# Fitting a Three-Helix Minibinder to a Basic, Aromatic Groove

## The problem at this site

The target is an Arm DNA-binding domain-containing protein from *Odoribacter splanchnicus*. The surface to be covered mixes two chemistries: greasy and aromatic side chains that want to be buried, and arginines and lysines that want opposite charge or room to stay in water. A binder has to satisfy both at once, with each side chain facing the right kind of neighbor.

The structures and binding effects described here are all computed, not measured, and could be wrong.

Target sequence: MATVKTVLVKGRSNRSGKFPLVVQVLHKRRKKVVYTGFSIPDTLFDPVKGRVIDGGENTPESIRRINHRCESISRVLLKCISMIEKKSREYEIEDVFRTYGVLTHEAGFYFYFSRKIRELRESGH

Starting binder sequence: SDFLDELFKAKNADTALKVLERFLEKAQKIKDPEDFFTNIKEKKEIMKMIEFILSKFRSQLPPEQIKFLKFFYKDLKYRYNLLKN

Predicted starting complex, target first:
């Protein structure tokens, strides 16, 4: 069963002492991550709750935005896992991330088809 | 919906495809990925629009447009089934 957790990537700190904030999927002793685009000092991250806490240079509003981003990514990943597990008893972590990519690229999907419909319509047939 | 009502009033394939295009442009706006019910309903509506266009206006559609609409419908059905199930 795949699991989802918000963590800091602590292998190597960046130059400002901040660590990338990611949402990690663990399945069959393999892990893959989704980067949130935020980096946080270790002292501002609660690893038990998987949340960024108030402090440092961040405003309460910024902290809420960061935590919302993490939670949104987590919920979509959990939905992907649920959808896969309903269809199959065996899957790989790549299946989770393939499904995540399909669901999160929908704006680009509709953009492509909208443009293609316009092109075919305007070609004069 | 308002788009389906507008589509049902279309007099030719070009007008119908414009309605579909406008719906897709609305649909491509950034949404909460967690809103599965809205996303499911949206895909179902697009599929209905394609079905209607292919049913009512097939003789006005060049083969390449028919082929594209069928391809789009197939991809939509795959994505719809991912969300529904």
């Amino acid at each position: 069963m795949a699991t989802v957790k918000t963590v800091l990537v602590k292998g190597r700190s960046n130059r400002s002492g901040k660590f990338p904030l990611v949402v990690q999927v663990l399945h069959k002793r393999r892990k893959k991550v989704v980067y949130t685009g935020f980096s946080i000092p270790d002292t501002l991250f609660d690893p038990v709750k998987g949340r960024v806490i108030d402090g440092g240079e961040n405003t309460p509003e910024s902290i809420r935005r960061i935590n919302h981003r993490c939670e949104s990514i987590s919920r979509v990943l959990l939905k992907c896992i649920s959808m896969i597990e309903k269809k199959s008893r065996e899957y790989e972590i790549e299946d989770v991330f393939r499904t995540y990519g399909v669901l999160t690229h929908e704006a680009g999907f509709y953009f492509y088809f909208s443009r293609k419909i316009r092109e075919l319509r305007e070609s004069g047939h | 919906s308002d788009f389906l009502d507008e589509l049902f009033k279309a007099k030719n394939a070009d007008t119908a495809l414009k309605v579909l295009e406008r719906f897709l442009e609305k649909a491509q706006k950034i949404k909460d990925p967690e809103d599965f019910f809205t996303n499911i309903k949206e895909k179902k509506e697009i599929m209905k629009m394609i079905e209607f266009i292919l049913s009512k206006f097939r003789s006005q559609l060049p083969p390449e447009q028919i082929k594209f609409l069928k391809f789009f419908y197939k991809d939509l059905k795959y994505r719809y089934n991912l969300l529904k199930n």

The starting binder is an 85-residue minibinder that meets the target mainly through its helices 2, 3 and 4. In the model, its helix 2 set L24 against the target's Y110, F113 and S114, while E21 and E25 paired with the target's R118. Its helix 3 placed F36 on K79 and L103 of the target. Its helix 4 ran F68, F72 and L76 along the target's F109 and F113, with L82 and L83 near M83, V102 and L103.

## Helix 2 against F111, Y110 and F113

The first variant carried Q28Y/P62H/L82Q. It was less likely to bind than the starting design, by the model, so the start remained the running best. Q28, on binder helix 2, had used its side chain to hydrogen-bond the backbone of the target's F111. L82, on helix 4, had packed on the target's M83 and V102, while P62, in the loop before helix 4, had no steady contact. The model gave the variant no settled placement, so its new contacts cannot be read. One possible reason is the polar glutamine put where L82 had met greasy residues, but the three substitutions were not separated.

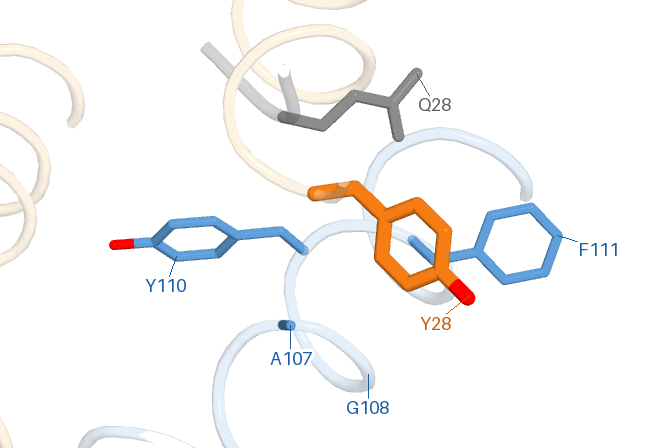
Close-up of Q28Y beside the target's F111 and Y110, with the old side chain in gray, the new one in orange and the target's residues in blue. Only one of the repeated predictions is pictured each time, with dashes for its possible hydrogen bonds; the text counts only contacts that most of the models share.

The next variant combined L24E/P62A/L82K. It was computed to be unfavorable, and the starting design was kept. The binder's L24 had lain on the target's Y110, F113 and S114, and the model could not place the variant reliably enough to show what E24 did instead. Charged side chains at 24 and 82 probably fit poorly where leucines had been packed against apolar groups, though this variant alone cannot say which mattered.

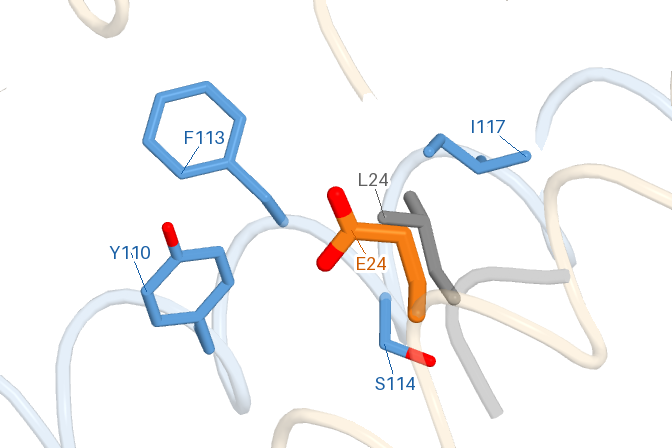
Close-up of L24E with the target's Y110, F113, S114 and I117.

L24K then tested position 24 alone. It was predicted to be harmful, and the running best did not change. Again there was no dependable placement to inspect. Because this was a single substitution, the loss belongs to it: a charged lysine is likely a poor replacement for leucine against the target's two aromatic rings, Y110 and F113.

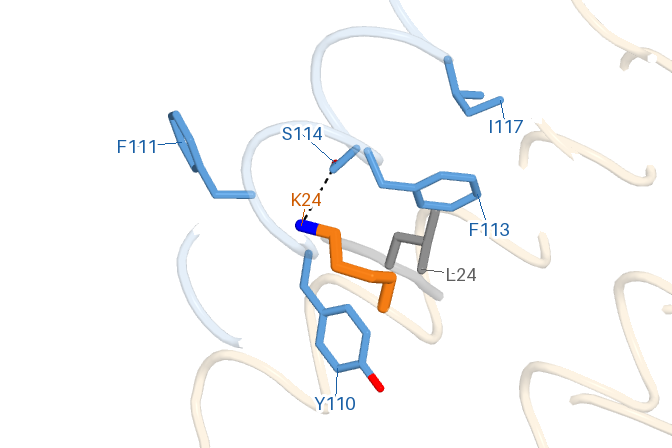
Close-up of L24K with the target's Y110, F113, S114 and I117.

## Helix 4 near L120

Q65M changed one residue on binder helix 4. It was predicted to be helpful, and it became the running best. Q65 had packed on the target's L120 and hydrogen-bonded that residue's backbone through its side chain. M65 gave up the hydrogen bond but packed on I117, L120 and R121. The likely gain is that a flexible, apolar side chain covers more of this greasy patch than glutamine did.

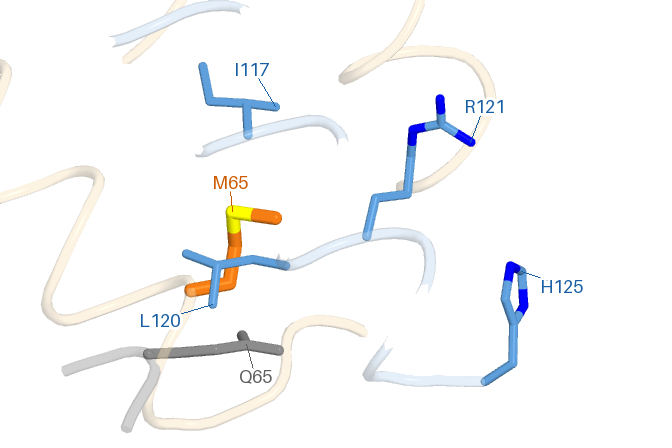
Close-up of Q65M with the target's I117, L120 and R121.

## The loop before helix 3, and both ends of helix 4

E34H altered the loop between binder helices 2 and 3. It was predicted to be harmless, neither gaining nor losing noticeably, and the running best stayed in place. E34 had formed a salt bridge with the target's R75. H34 instead packed on R69, I73 and Y100 and hydrogen-bonded Y100, while the neighboring D32 picked up a salt bridge with R69. One set of polar contacts may simply have paid for another.

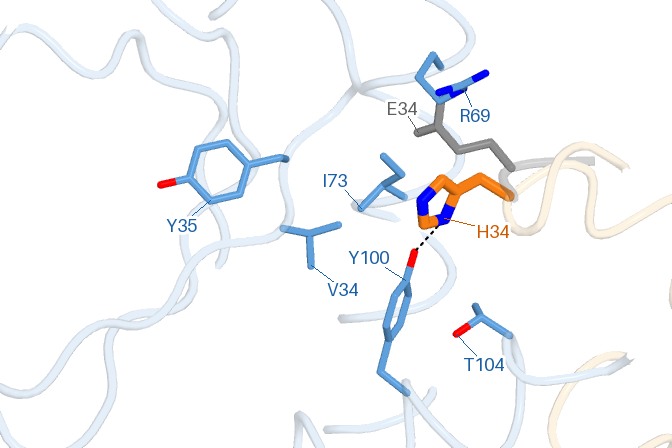
Close-up of E34H with the target's R69, I73 and Y100, the old binder laid onto the new pose.

The variant K31A/F72N/L82V followed. It was much more likely to bind, by the model, and all three substitutions were carried forward. K31, in the same loop as E34, had made only slight contact with the target's H105; A31 packed on A107. On helix 4, N72 kept F72's contact with F113 but lost the one with F109, while V82 added R98 and T99 to the V102 contact that L82 already had. The smaller apolar side chains at 31 and 82 may fit their surroundings better, but the credit cannot be divided among the three.

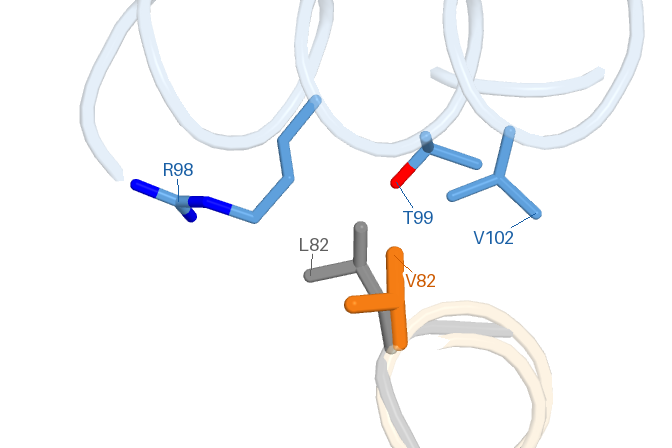
Close-up of L82V with the target's R98, T99 and V102, the old binder laid onto the new pose.

## Helix 3 and the M83–L103 pocket

Next came F36P/R79Q/L83N. It was computed to be strongly unfavorable, and the running best was retained. F36, on binder helix 3, had reached the target's K79, C80, M83, T99 and L103; on helix 4, R79 had packed on V102 and F109, and L83 on V102 and L103. None of the replacements could be placed with confidence. Losing two large apolar side chains, at 36 and 83, probably hurt, but the share due to each substitution is unknown.

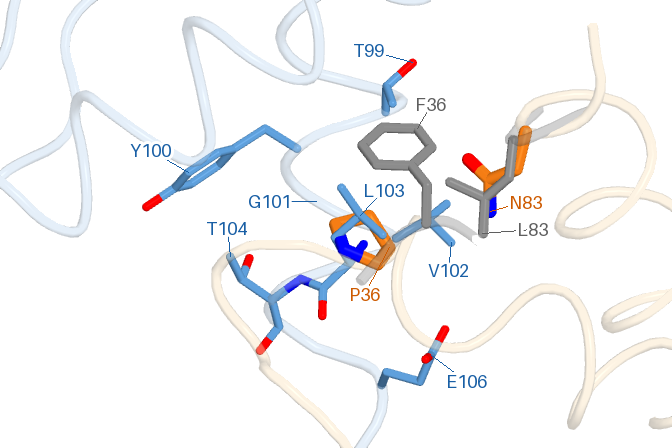
Close-up of F36P and L83N near the target's T99, V102 and L103, the variant laid onto the earlier design's pose.

F36I/E42N/F68L returned to position 36 with two other changes. It was more likely to bind, by the model, and became the running best. I36 kept the contacts with M83 and L103 while dropping three others. L68, on helix 4, still covered F113, K116, I117 and L120, losing only Y112. On helix 3, N42 replaced a glutamate that had sat close to the target's own E106. Relief of that like-charge repulsion is a plausible contributor, though the three substitutions were not tested apart.

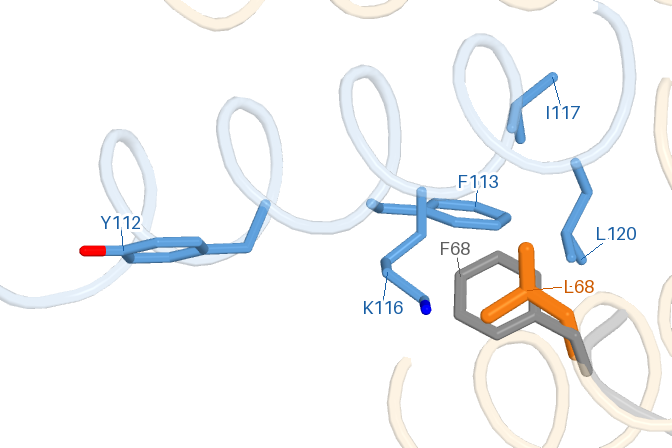
Close-up of F68L with the target's F113, K116, I117 and L120.

## The charged edge and the R98 corner

E21H/Y78S/R79Y was the next variant. It was predicted to be very harmful, and nothing was carried forward. E21, on helix 2, had salt bridges with the target's R118 and R121. H21 turned up instead against Y110, F113, S114 and I117, with a hydrogen bond to S114, and the whole pose shifted. On helix 4, S78 lost Y78's contacts with R98, and Y79 traded F109 for H105. Losing the negative charge that faced two arginines may explain part of the damage, but the other two substitutions cannot be excluded.

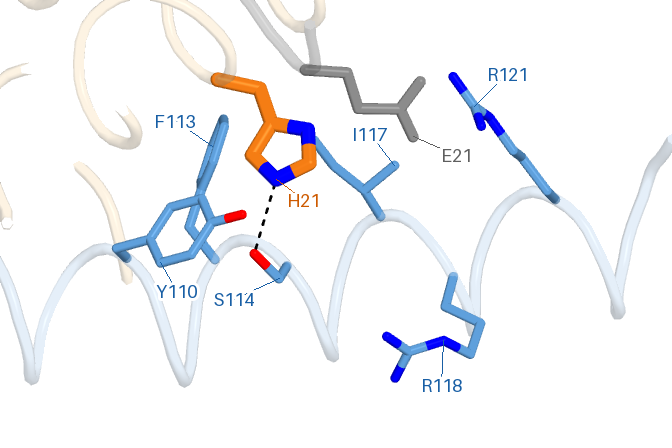
Close-up of E21H with the target's Y110, F113, S114, R118 and R121.

P62S/E64D/D75E made three small changes around helix 4. The prediction was no real difference, so the running best stood. S62 lost P62's contact with the target's H125, while D64 still packed on L120 and E75 on F109. Both acidic substitutions preserved charge, which may be why so little changed.

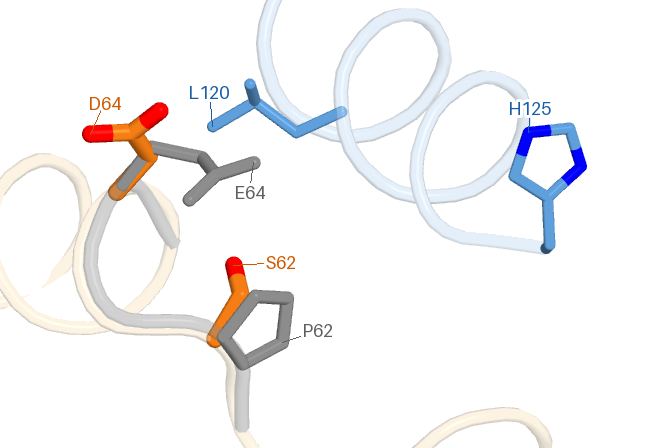
Close-up of E64D and P62S with the target's L120 and H125.

K43F/E64Q/V82G came next. It was computed to be highly unfavorable and was set aside. K43, on helix 3, had paired with the target's E106; F43 packed on V102, E106 and Y110 but could not keep the salt bridge. Q64 held its place on L120. G82, having no side chain, only grazed R98 and T99 and lost V102. The missing apolar bulk at 82 is one likely cause, and the lost charge pair at 43 is another candidate.

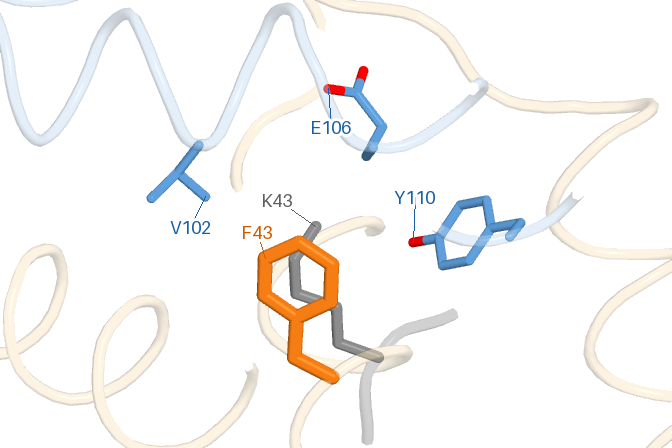
Close-up of K43F with the target's V102, E106 and Y110.

## The greasy contacts revisited

E25Q/I36Q/L83Y changed all three helices at the interface. It was much less likely to bind, by the model, and the running best was unchanged. Q25 lost the charge that E25 had offered to R118. Q36 still touched M83 but exchanged L103 for K79, and Y83 kept L103 while losing M83 and V102. Putting a polar glutamine in place of I36 is a reasonable suspect, although the substitutions were not isolated.

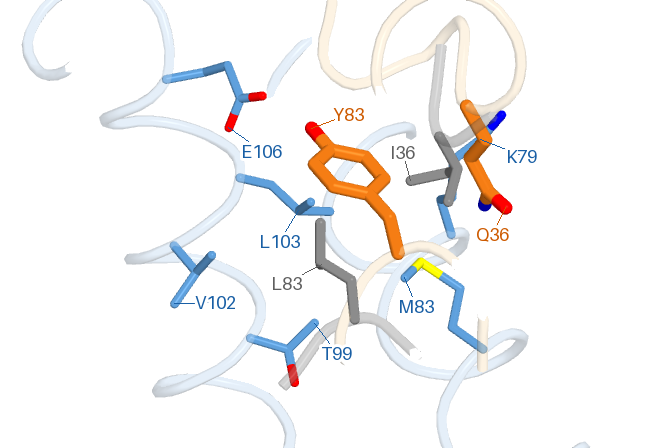
Close-up of L83Y and I36Q with the target's K79, M83, V102, L103 and E106.

L24Q/I36L/V82L was predicted to be harmful, and the running best stayed as it was. Q24 kept F113 and S114 but lost Y110. L36 met K79 and M83 but not L103, and L82 held R98 while losing T99 and V102. The uncharged but polar Q24 probably suited the aromatic surface less well than leucine, in line with what L24K alone had suggested; the other two changes may also have contributed.

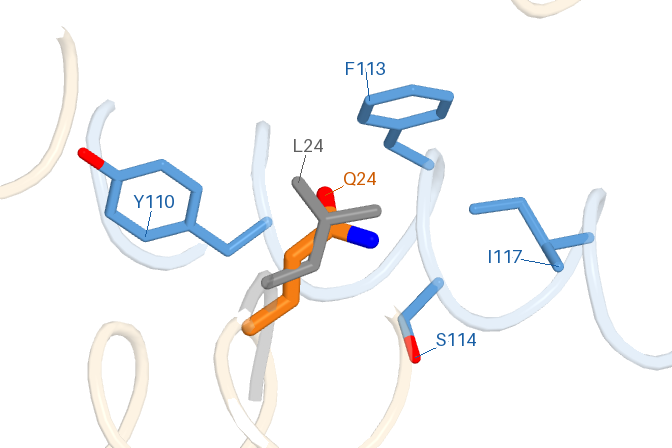
Close-up of L24Q with the target's Y110, F113 and S114.

## The tolerant margins

K84R altered the far end of helix 4. It was predicted to be harmless, and the running best was kept. K84 had hydrogen-bonded the target's K87 through its backbone, whereas R84 made only glancing contact. Arginine keeps lysine's positive charge, and the lost contact seems to have mattered little.

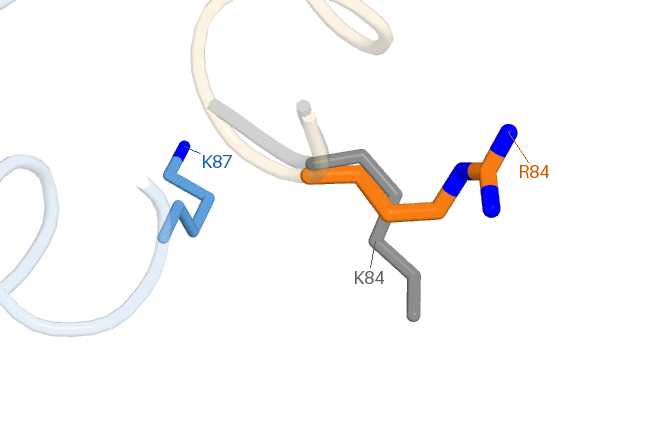
Close-up of K84R with the target's K87.

Q28S, on helix 2, was computed to be neutral, so Q28 remained. Q28 had packed on the target's A107 and F111; S28 kept both, added Y110 and hydrogen-bonded the backbone of A107 through its side chain. Both residues are polar, and a short side chain appears to be enough here.

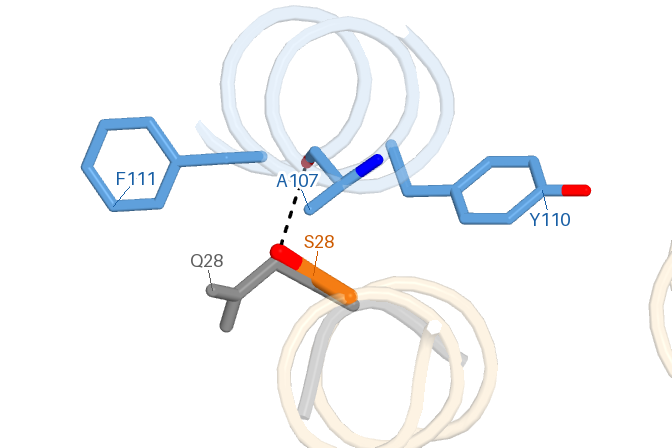
Close-up of Q28S with the target's A107, Y110 and F111.

P62S was then examined alone. By the model it was about as likely to bind as the running best, which did not change. S62 lost the contact with H125 that P62 had made, so that loop contact appears to be dispensable.

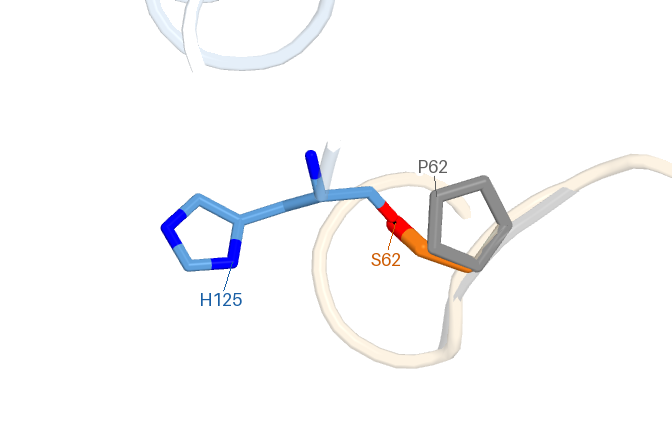
Close-up of P62S with the target's H125.

E64D was also tried alone. It was predicted to make no real difference, and E64 was retained. D64 has the same charge as glutamate and still packed on the target's L120, which fits the flat result.

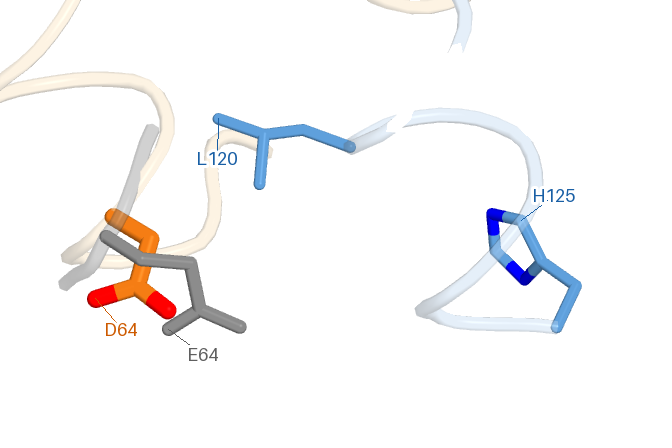
Close-up of E64D with the target's L120 and H125.

## The final design

The overall best was the variant that had introduced F36I/E42N/F68L, on top of Q65M and K31A/F72N/L82V. Its seven substitutions together were predicted to make it far better than the start, with a confidently modelled interface.

Final binder sequence: SDFLDELFKAKNADTALKVLERFLEKAQKIADPEDIFTNIKNKKEIMKMIEFILSKFRSQLPPEMIKLLKFNYKDLKYRYNVLKN

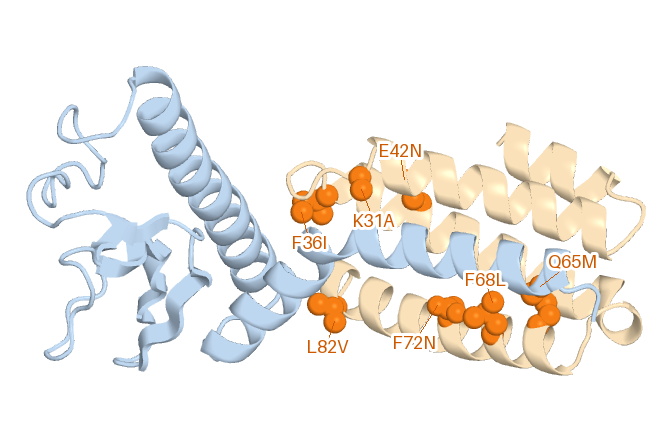
The whole final complex, with the target in pale blue, the binder in pale orange and the side chains that differ from the start shown as orange spheres.

## What this target wants from a binder

The predictions favor an apolar side chain at binder position 24, facing the target's Y110 and F113. Lysine alone was harmful there, and glutamate and glutamine appeared only in variants that lost. They also favor methionine at 65, over I117 and L120, the one gain traced to a single substitution.

At 36, isoleucine on M83 and L103 belonged to a winning combination, while proline, glutamine and leucine sat in losing ones. At 82, valine did likewise, and glutamine, lysine, glycine and leucine did not. Leucine at 83 is best kept, since asparagine and tyrosine both came with large losses. These three preferences are likely but not isolated.

Charge deserves the same care. The modelled interface keeps E21 and E25 facing R118, and K43 facing E106; variants that removed these charges fared much worse, always alongside other changes. An acidic residue near E106 is best avoided, a hint that rests on E42N in a combined gain.

Positions 28, 34, 62, 64 and 84 tolerated the single substitutions Q28S, E34H, P62S, E64D and K84R. They offer room for adjustment, but the predictions give little reason to expect much improvement from those changes.